# A nanobody against a ClpX-type ZB domain-containing protein

The surface this nanobody covers on its target, a ClpX-type ZB domain-containing protein, is mostly helical. It combines a hydrophobic stretch, a short loop and several charged side chains. All structures and binding effects described here come from computation, and none has been measured.

Target sequence: MASKRYSGICSGCGKKSDKLTPYLGMLLCEECLKEVEELGIKLAKAIGKVFGVEEERAVEIYRESVKEVTKLYEKYIVDEKKDVG

Starting nanobody: QVQLQESGGGLVQAGGSLRLSCTVSGRVFNTDIMGWFRQAAGKGREFVAAMEWSGRGTYHTDSVKGRFTISKDSAKNTMYLQMNSLKPEDTAVYYCAHNSFALILAGPSKAINWGQGTQVTVSS

Predicted complex (target, then binder):
């Protein structure tokens, strides 16, 4: 998924950055993005096992799910800025 | 967060068939996973079958392969479990279940959303 870079406060560590990546409903710096994705993959594998899904497929579904949800949140952010501007 | 309502349980003779339904209210993403679990008296809850809401993947526990088929009707927001060649060992409370992979980090505290269950009893 092509990603835009945003300026603001990282949702993970709270530091200011001009290179934030949208991830679900968060804006994350590179370090926090790596940590959050790693945690999400671990959880996706565990949930996948409950539903009989192989680890590799569970990770694929998780990443697709992140793109789907993040895209929804990005539309909301853009619409809010249009209302202001 | 979705709400799940099962129906279609009942009493059936061994060798018979039954179709369970799970109606979903709330937002369901294509990347969500829906499933059926069952719990026999005095036992733990066990996985039966699941499907990706996109339709790209379906999964069954070995003991039901070839006998049970999971499917959906997207227009009705309903998932089905067609159970054929039923055996007394299939007797259990059957639960509908839902998970949204991406929302395990961003959503409510529940990892899996559960229905209330529907009883299936297979007589010999």
């Amino acid at each position: 998924m092509a990603s835009k870079r945003y300026s603001g406060i990282c949702s993970g560590c709270g530091k200011k950055s001009d290179k934030l990546t949208p991830y679900l409903g968060m804006l994350l710096c590179e370090e926090c993005l790596k940590e959050v994705e790693e945690l999400g993959i671990k959880l996706a594998k565990a949930i996948g096992k409950v539903f009989g899904v192989e680890e590799e497929r569970a990770v694929e579904i998780y990443r697709e799910s992140v793109k789907e949800v993040t895209k929804l949140y990005e539309k909301y952010i853009v619409d809010e800025k249009k209302d202001v501007g | 967060q979705v709400q799940l309502q099962e129906s279609g349980g009942g009493l059936v003779q061994a060798g018979g068939s039954l179709r369970l339904s799970c109606t979903v209210s709330g937002r369901v993403f294509n990347t969500d996973i829906m499933g059926w679990f069952r719990q026999a008296a005095g036992k733990g809850r066990e996985f039966v079958a699941a499907m990706e809401w996109s339709g790209r993947g379906t999964y069954h526990t070995d003991s039901v392969k070839g006998r049970f088929t999971i499917s959906k009707d997207s227009a009705k927001n309903t998932m089905y479990l067609q159970m054929n060649s039923l055996k007394p060992e299939d007797t259990a409370v059957y639960y509908c279940a839902h998970n949204s992979f991406a929302l395990i980090l961003a959503g409510p505290s529940k990892a899996i959303n559960w229905g209330q269950g529907t009883q299936v009893t297979v007589s010999s």

Residues are numbered sequentially along each chain, without an antibody numbering scheme. Each mutant carries one edit to the nanobody and is compared with the best design so far.

## Around the target's Phe51

Problem: Gly35 in CDR1 only grazes the target's Phe51. What does Gly35→Asp do?

Solution: The edit is predicted to be strongly deleterious, and the complex cannot be modelled reliably. A carboxylate here probably has little room and no partner to offset its burial beside an aromatic ring.

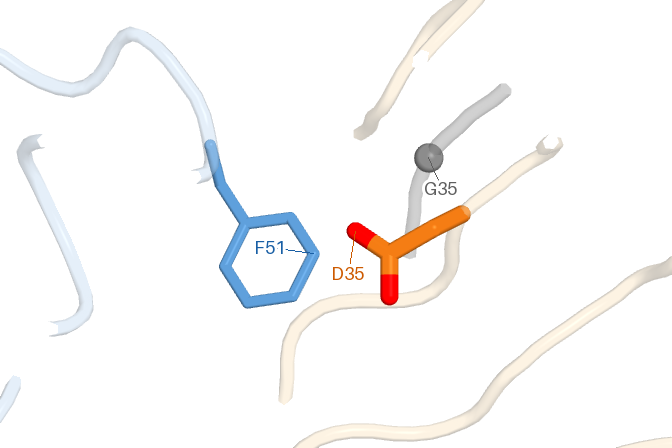
Gly35→Asp beside the target's Phe51, with the old side chain in gray, the new one in orange and target residues in blue, as in all the close-ups. Dashes in these pictures mark polar contacts in a single prediction; a bond that most other predictions lack is treated as absent in the text.

Problem: Ala50 in CDR2 rests against the target's Phe51. How does Ala50→Val fare?

Solution: It is computed to be unfavorable, with no dependable binding arrangement. Valine is still nonpolar, so its branched bulk is the likelier difficulty.

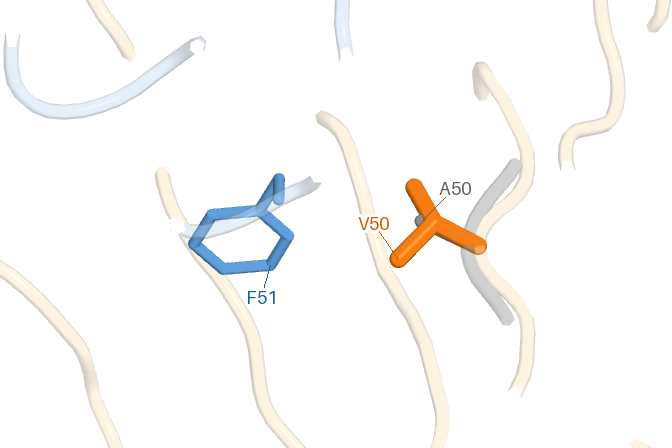
Ala50→Val with the target's Phe51.

## CDR1 and the ends of CDR3

Problem: Phe29 in CDR1 lies against the target's Glu68, Val69 and Leu72. What follows from Phe29→Leu?

Solution: This edit is predicted to be beneficial and joins the best design so far. Leu29 merely brushes the target's Val69. The nanobody's Asn30 and Thr31 lose their hydrogen bonds to the target's Glu68, while its Ile104 gains contact with the target's Ile47. CDR3 may settle better, but the contacts do not clearly explain the gain.

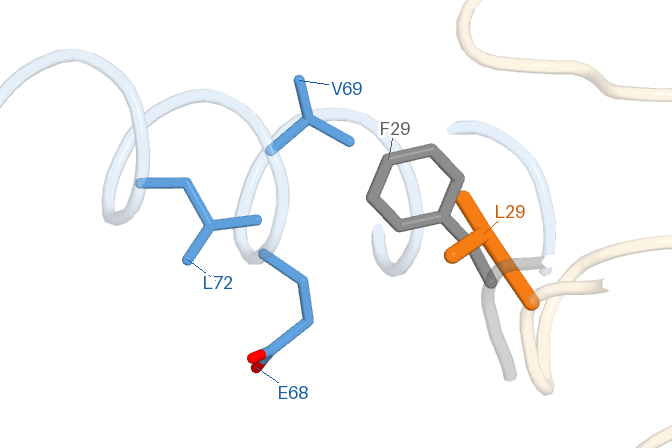
Phe29→Leu with the target's Glu68, Val69 and Leu72.

Problem: Ala97, at the start of CDR3, touches the target's Phe51. What is the effect of Ala97→Trp?

Solution: The change is computed to be highly unfavorable, leaving the nanobody's placement uncertain. The indole plausibly takes up space that the target's ring needs.

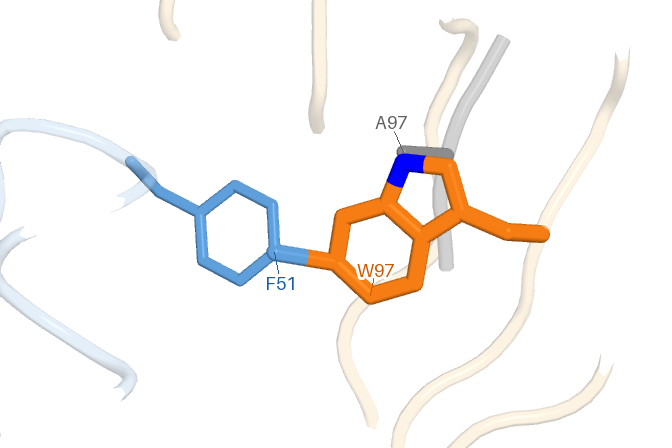
Ala97→Trp with the target's Phe51.

Problem: The nanobody's Gly35 makes only glancing contact with the target's Phe51. How does Gly35→Asn compare?

Solution: It is predicted to be strongly deleterious, and no reliable complex emerges. Asparagine is uncharged, so charge alone is unlikely to explain the aspartate result.

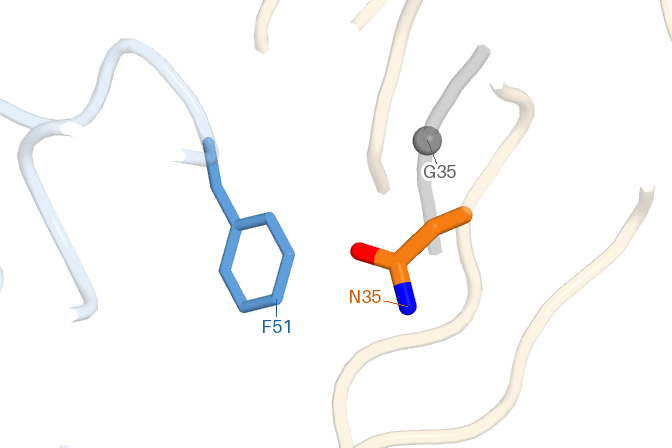
Gly35→Asn with the target's Phe51.

Problem: Ile112 in CDR3 meets the target's Ile47 and Phe51. What happens with Ile112→Ala?

Solution: Shortening this side chain is computed to be unfavorable. Ala112 keeps no consistent contact with the target, although the nanobody's Ile104 now reaches the target's Gly40. A methyl group seems too short to cover the hydrophobic patch.

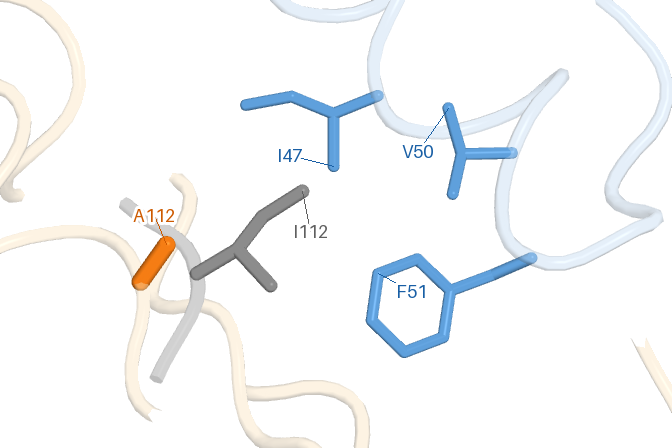
Ile112→Ala with the target's Ile47, Val50 and Phe51.

## Beside the target's Phe51–Val53 turn

Problem: Ile33 in CDR1 leans on the target's Phe51. What comes of Ile33→Asn?

Solution: The prediction is strongly deleterious, with no trustworthy arrangement of the two proteins. A short polar amide is probably a poor substitute for hydrocarbon against the ring.

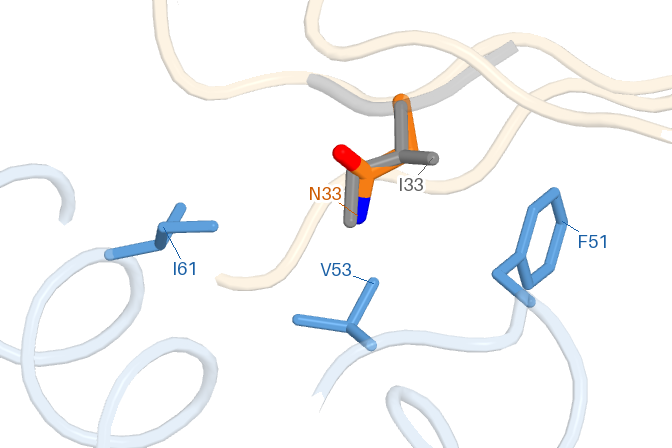
Ile33→Asn with the target's Phe51, Val53 and Ile61.

Problem: The methyl group of the nanobody's Ala50 touches the target's Phe51. What does Ala50→Lys do?

Solution: It is computed to be highly unfavorable, and the binding mode becomes uncertain. Lysine likely brings both excess length and an unpaired charge into a snug site.

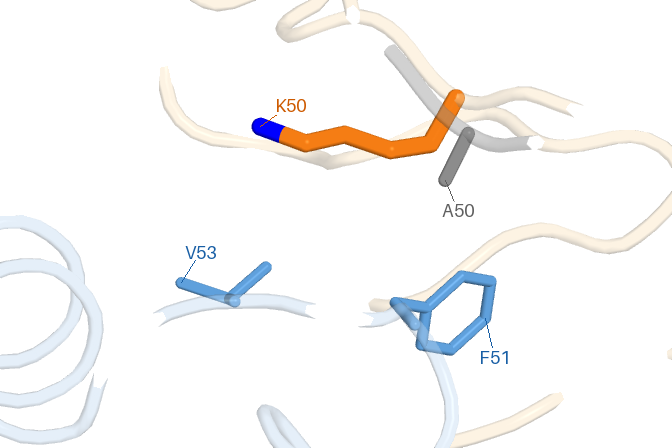
Ala50→Lys with the target's Phe51 and Val53.

Problem: At that same contact with the target's Phe51, how does Ala50→Asn fare?

Solution: This mutant is predicted to be deleterious. Asn50 forms hydrogen bonds to the backbone of the target's Phe51 and Gly52, but the nanobody's Tyr59 loses contact with the target's Gly52 and Val53. As with valine and lysine, a larger side chain appears to disturb the local fit.

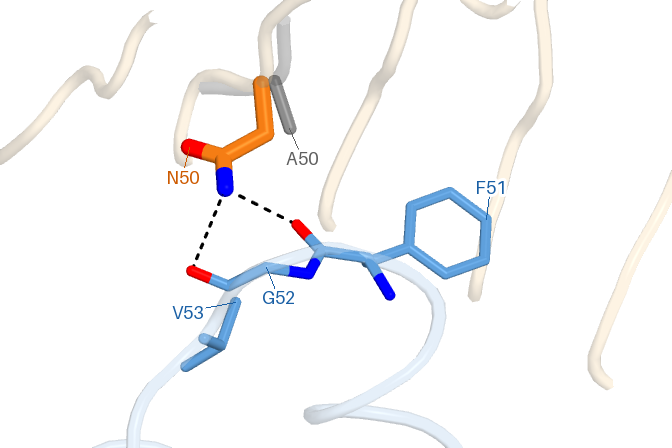
Ala50→Asn with the target's Phe51, Gly52 and Val53.

## Contacts from Ile47 to Val53 of the target

Problem: The nanobody's Ile112 covers the target's Ile47 and Phe51. What changes with Ile112→Phe?

Solution: The edit is predicted to be neutral and is not kept. Phe112 touches the same residues, suggesting that either large hydrophobic side chain can serve. Elsewhere, CDR1 regains contacts with the target's Glu68, while the nanobody's Ile104 loses the target's Ala44 and Tyr62.

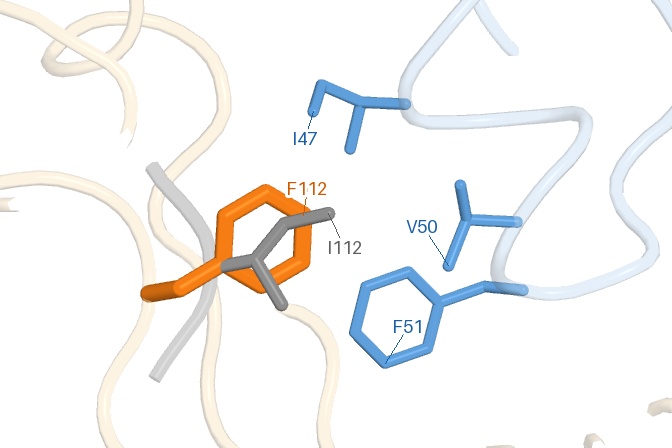
Ile112→Phe with the target's Ile47, Val50 and Phe51.

Problem: The nanobody's Ile33 sits against the target's Phe51. What is the result of Ile33→Gln?

Solution: It is computed to be unfavorable, though less so than asparagine. Gln33 still touches the ring, but the nanobody's Asn99 loses the target's Ile47. The extra methylene may preserve some nonpolar contact while the amide remains a poor match.

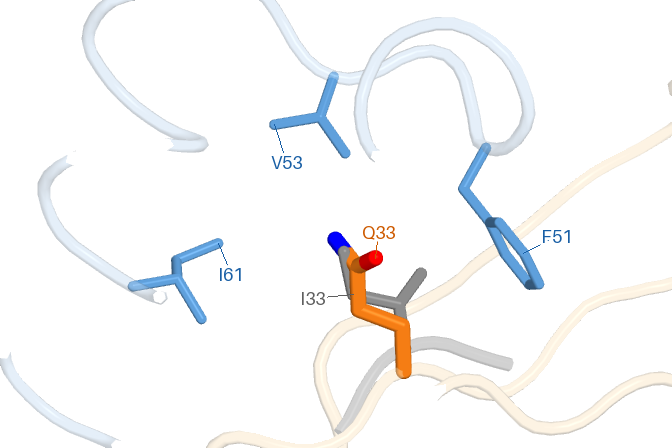
Ile33→Gln with the target's Phe51, Val53 and Ile61.

Problem: Tyr59 in CDR2 lies over the target's Gly52 and Val53. How does Tyr59→Phe perform?

Solution: Removing the hydroxyl is predicted to be deleterious. Phe59 stays in touch with the target's Val53 but loses Gly52, so the hydroxyl may help the side chain span this loop.

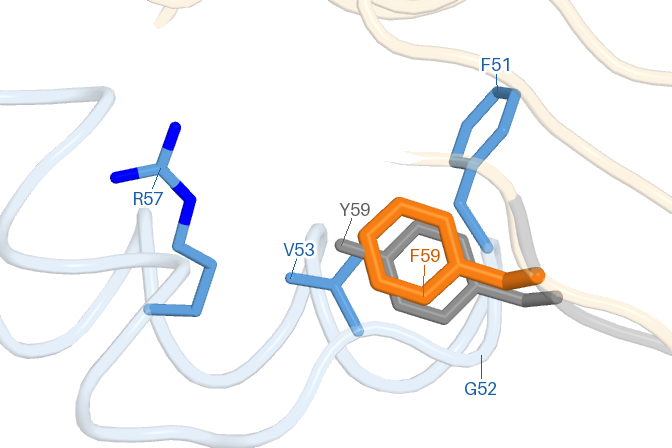
Tyr59→Phe with the target's Phe51, Gly52, Val53 and Arg57.

Problem: The nanobody's Ile33 contacts the target's Phe51. What does its isomer do, in Ile33→Leu?

Solution: The swap is computed to be favorable and is carried forward alongside Leu29. Leu33 keeps the target's Phe51 and also reaches its Val53. Branching farther from the backbone probably improves the fit while retaining the nonpolar character both amides lacked.

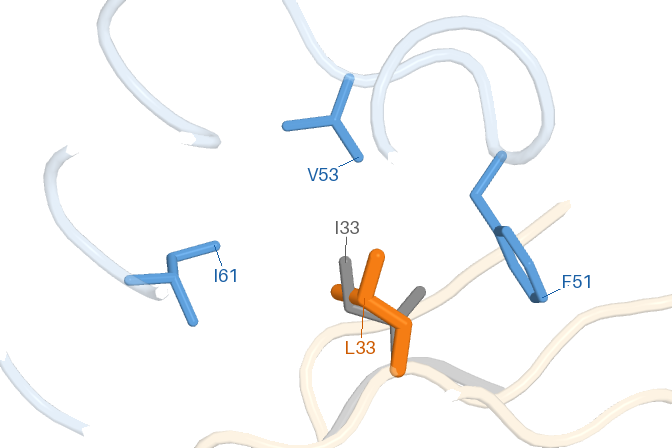
Ile33→Leu with the target's Phe51, Val53 and Ile61.

Problem: The nanobody's Gly35 just skims the target's Phe51. What follows from Gly35→Met?

Solution: Methionine is predicted to be strongly deleterious, and the complex is again poorly defined. With charged, polar and nonpolar replacements all faring alike, lack of space is the simplest inference.

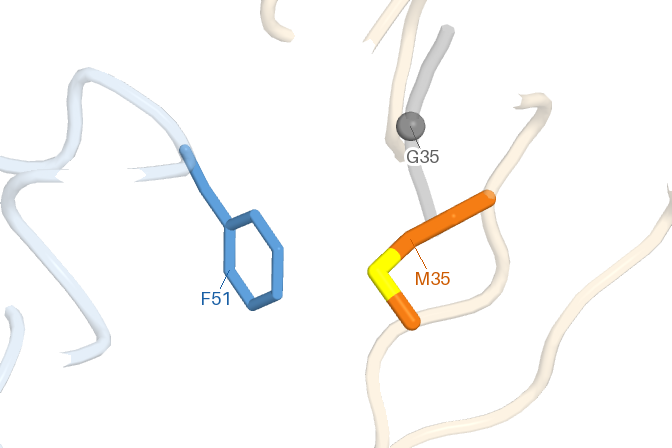
Gly35→Met with the target's Phe51.

## CDR3 along the target's helices

Problem: Asn99 in CDR3 touches the target's Ile47 and Phe51. What is the effect of Asn99→Phe?

Solution: This change is predicted to be neutral, so Asn99 stays. Phe99 touches the same pair. The nanobody's Thr31 and Phe101 gain the target's Ile61 and Ala58, respectively, but Phe101 loses the target's Ile47 and Ile112 loses its Phe51. These shifts may roughly cancel.

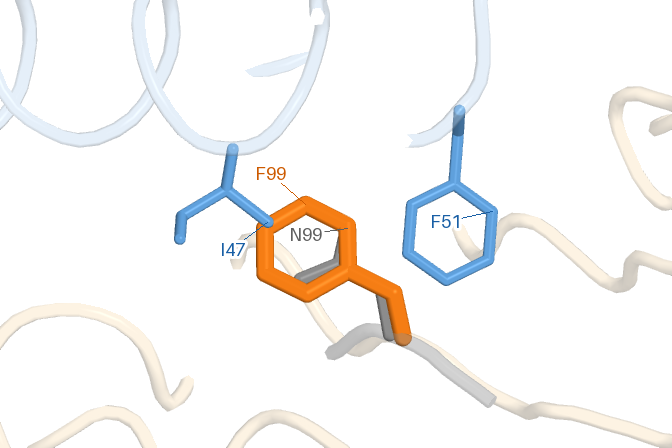
Asn99→Phe with the target's Ile47 and Phe51.

Problem: Ile104 in CDR3 nestles among the target's Leu43, Ala44, Ile47 and Tyr62. What happens with Ile104→Pro?

Solution: The mutant is computed to be unfavorable. Pro104 has no lasting target contact, and the nanobody's Leu105 shifts from the target's Leu39 to its Leu24. The nanobody's Ile112 also loses the target's Ile47, and CDR1 hydrogen bonds rearrange. Proline probably both vacates a hydrophobic site and reshapes the loop.

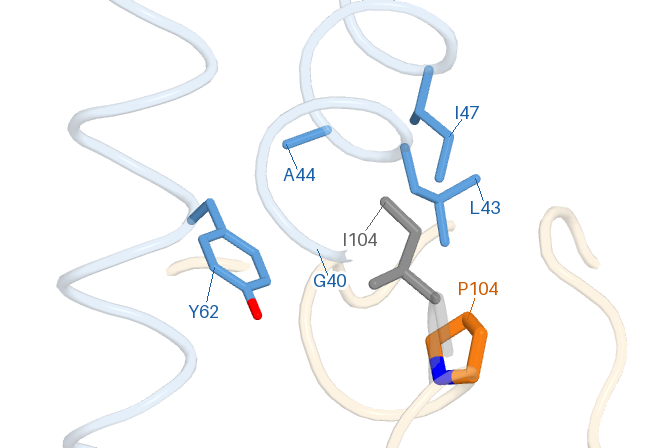
Ile104→Pro with the target's Gly40, Leu43, Ala44, Ile47 and Tyr62.

Problem: Ala111 in CDR3 has no regular contact with the target. What does Ala111→Ser do?

Solution: It is predicted to be beneficial and is kept. Ser111 only brushes the target's Ile47, which does little to explain the gain. An effect on loop shape is possible.

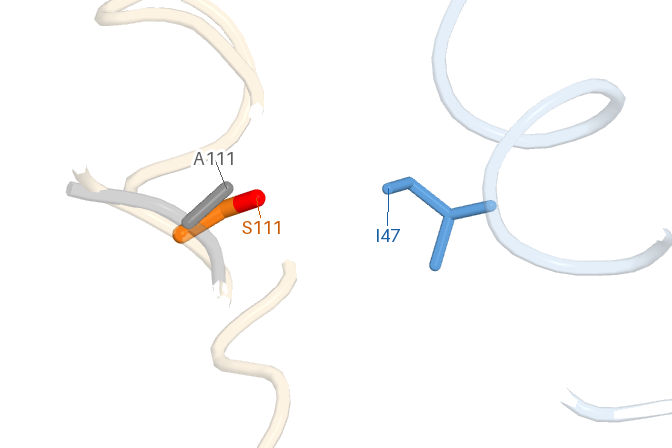
Ala111→Ser with the target's Ile47.

## What the target asks of a binder

The best design overall combines Phe29→Leu, Ile33→Leu and Ala111→Ser. It is computed to be far more favorable than the start, and its interface is modelled with confidence.

Final nanobody: QVQLQESGGGLVQAGGSLRLSCTVSGRVLNTDLMGWFRQAAGKGREFVAAMEWSGRGTYHTDSVKGRFTISKDSAKNTMYLQMNSLKPEDTAVYYCAHNSFALILAGPSKSINWGQGTQVTVSS

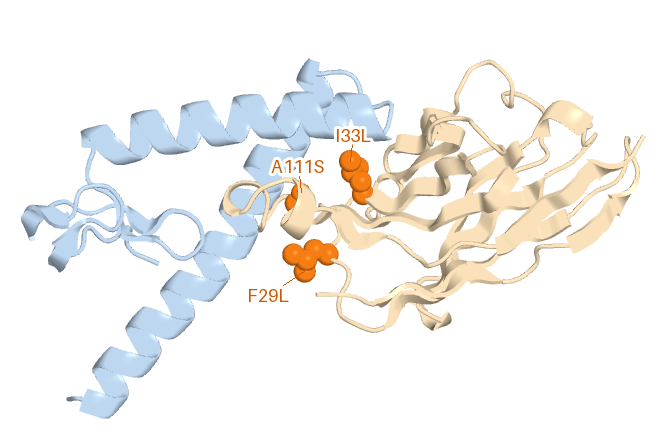
The whole final complex, with the target in pale blue, the nanobody in pale orange and side chains that differ from the start as orange spheres.

The predictions favor a close-fitting, largely nonpolar pocket around the target's Phe51. The nanobody's Leu33, Ile112 and framework residues Phe37 and Phe47 supply the bulk, while Gly35, Ala50 and Ala97 appear to leave room for the ring. Position 112 accepts isoleucine or phenylalanine, position 99 accepts asparagine or phenylalanine, and tyrosine is preferred at 59 over the target's loop.

Along the helices, the nanobody's Phe101, Ile104 and Leu105 cover hydrophobic surface that includes the target's Leu39, Leu43, Ile47 and Tyr62. At the polar edge, the nanobody's Glu52 pairs with the target's Arg57, its Arg56 with Glu64, and its Thr31 with Ser65. Of these helix and edge positions, only 104 is tested. Leucine at 29 and serine at 111 are favored despite little direct contact.

The predictions argue against enlarging nanobody positions 35, 50 or 97, placing an amide at 33, removing the hydroxyl at 59, shrinking 112 to alanine or putting proline at 104. Around the target's Phe51, they favor nonpolar fit over added bulk or new hydrogen bonds.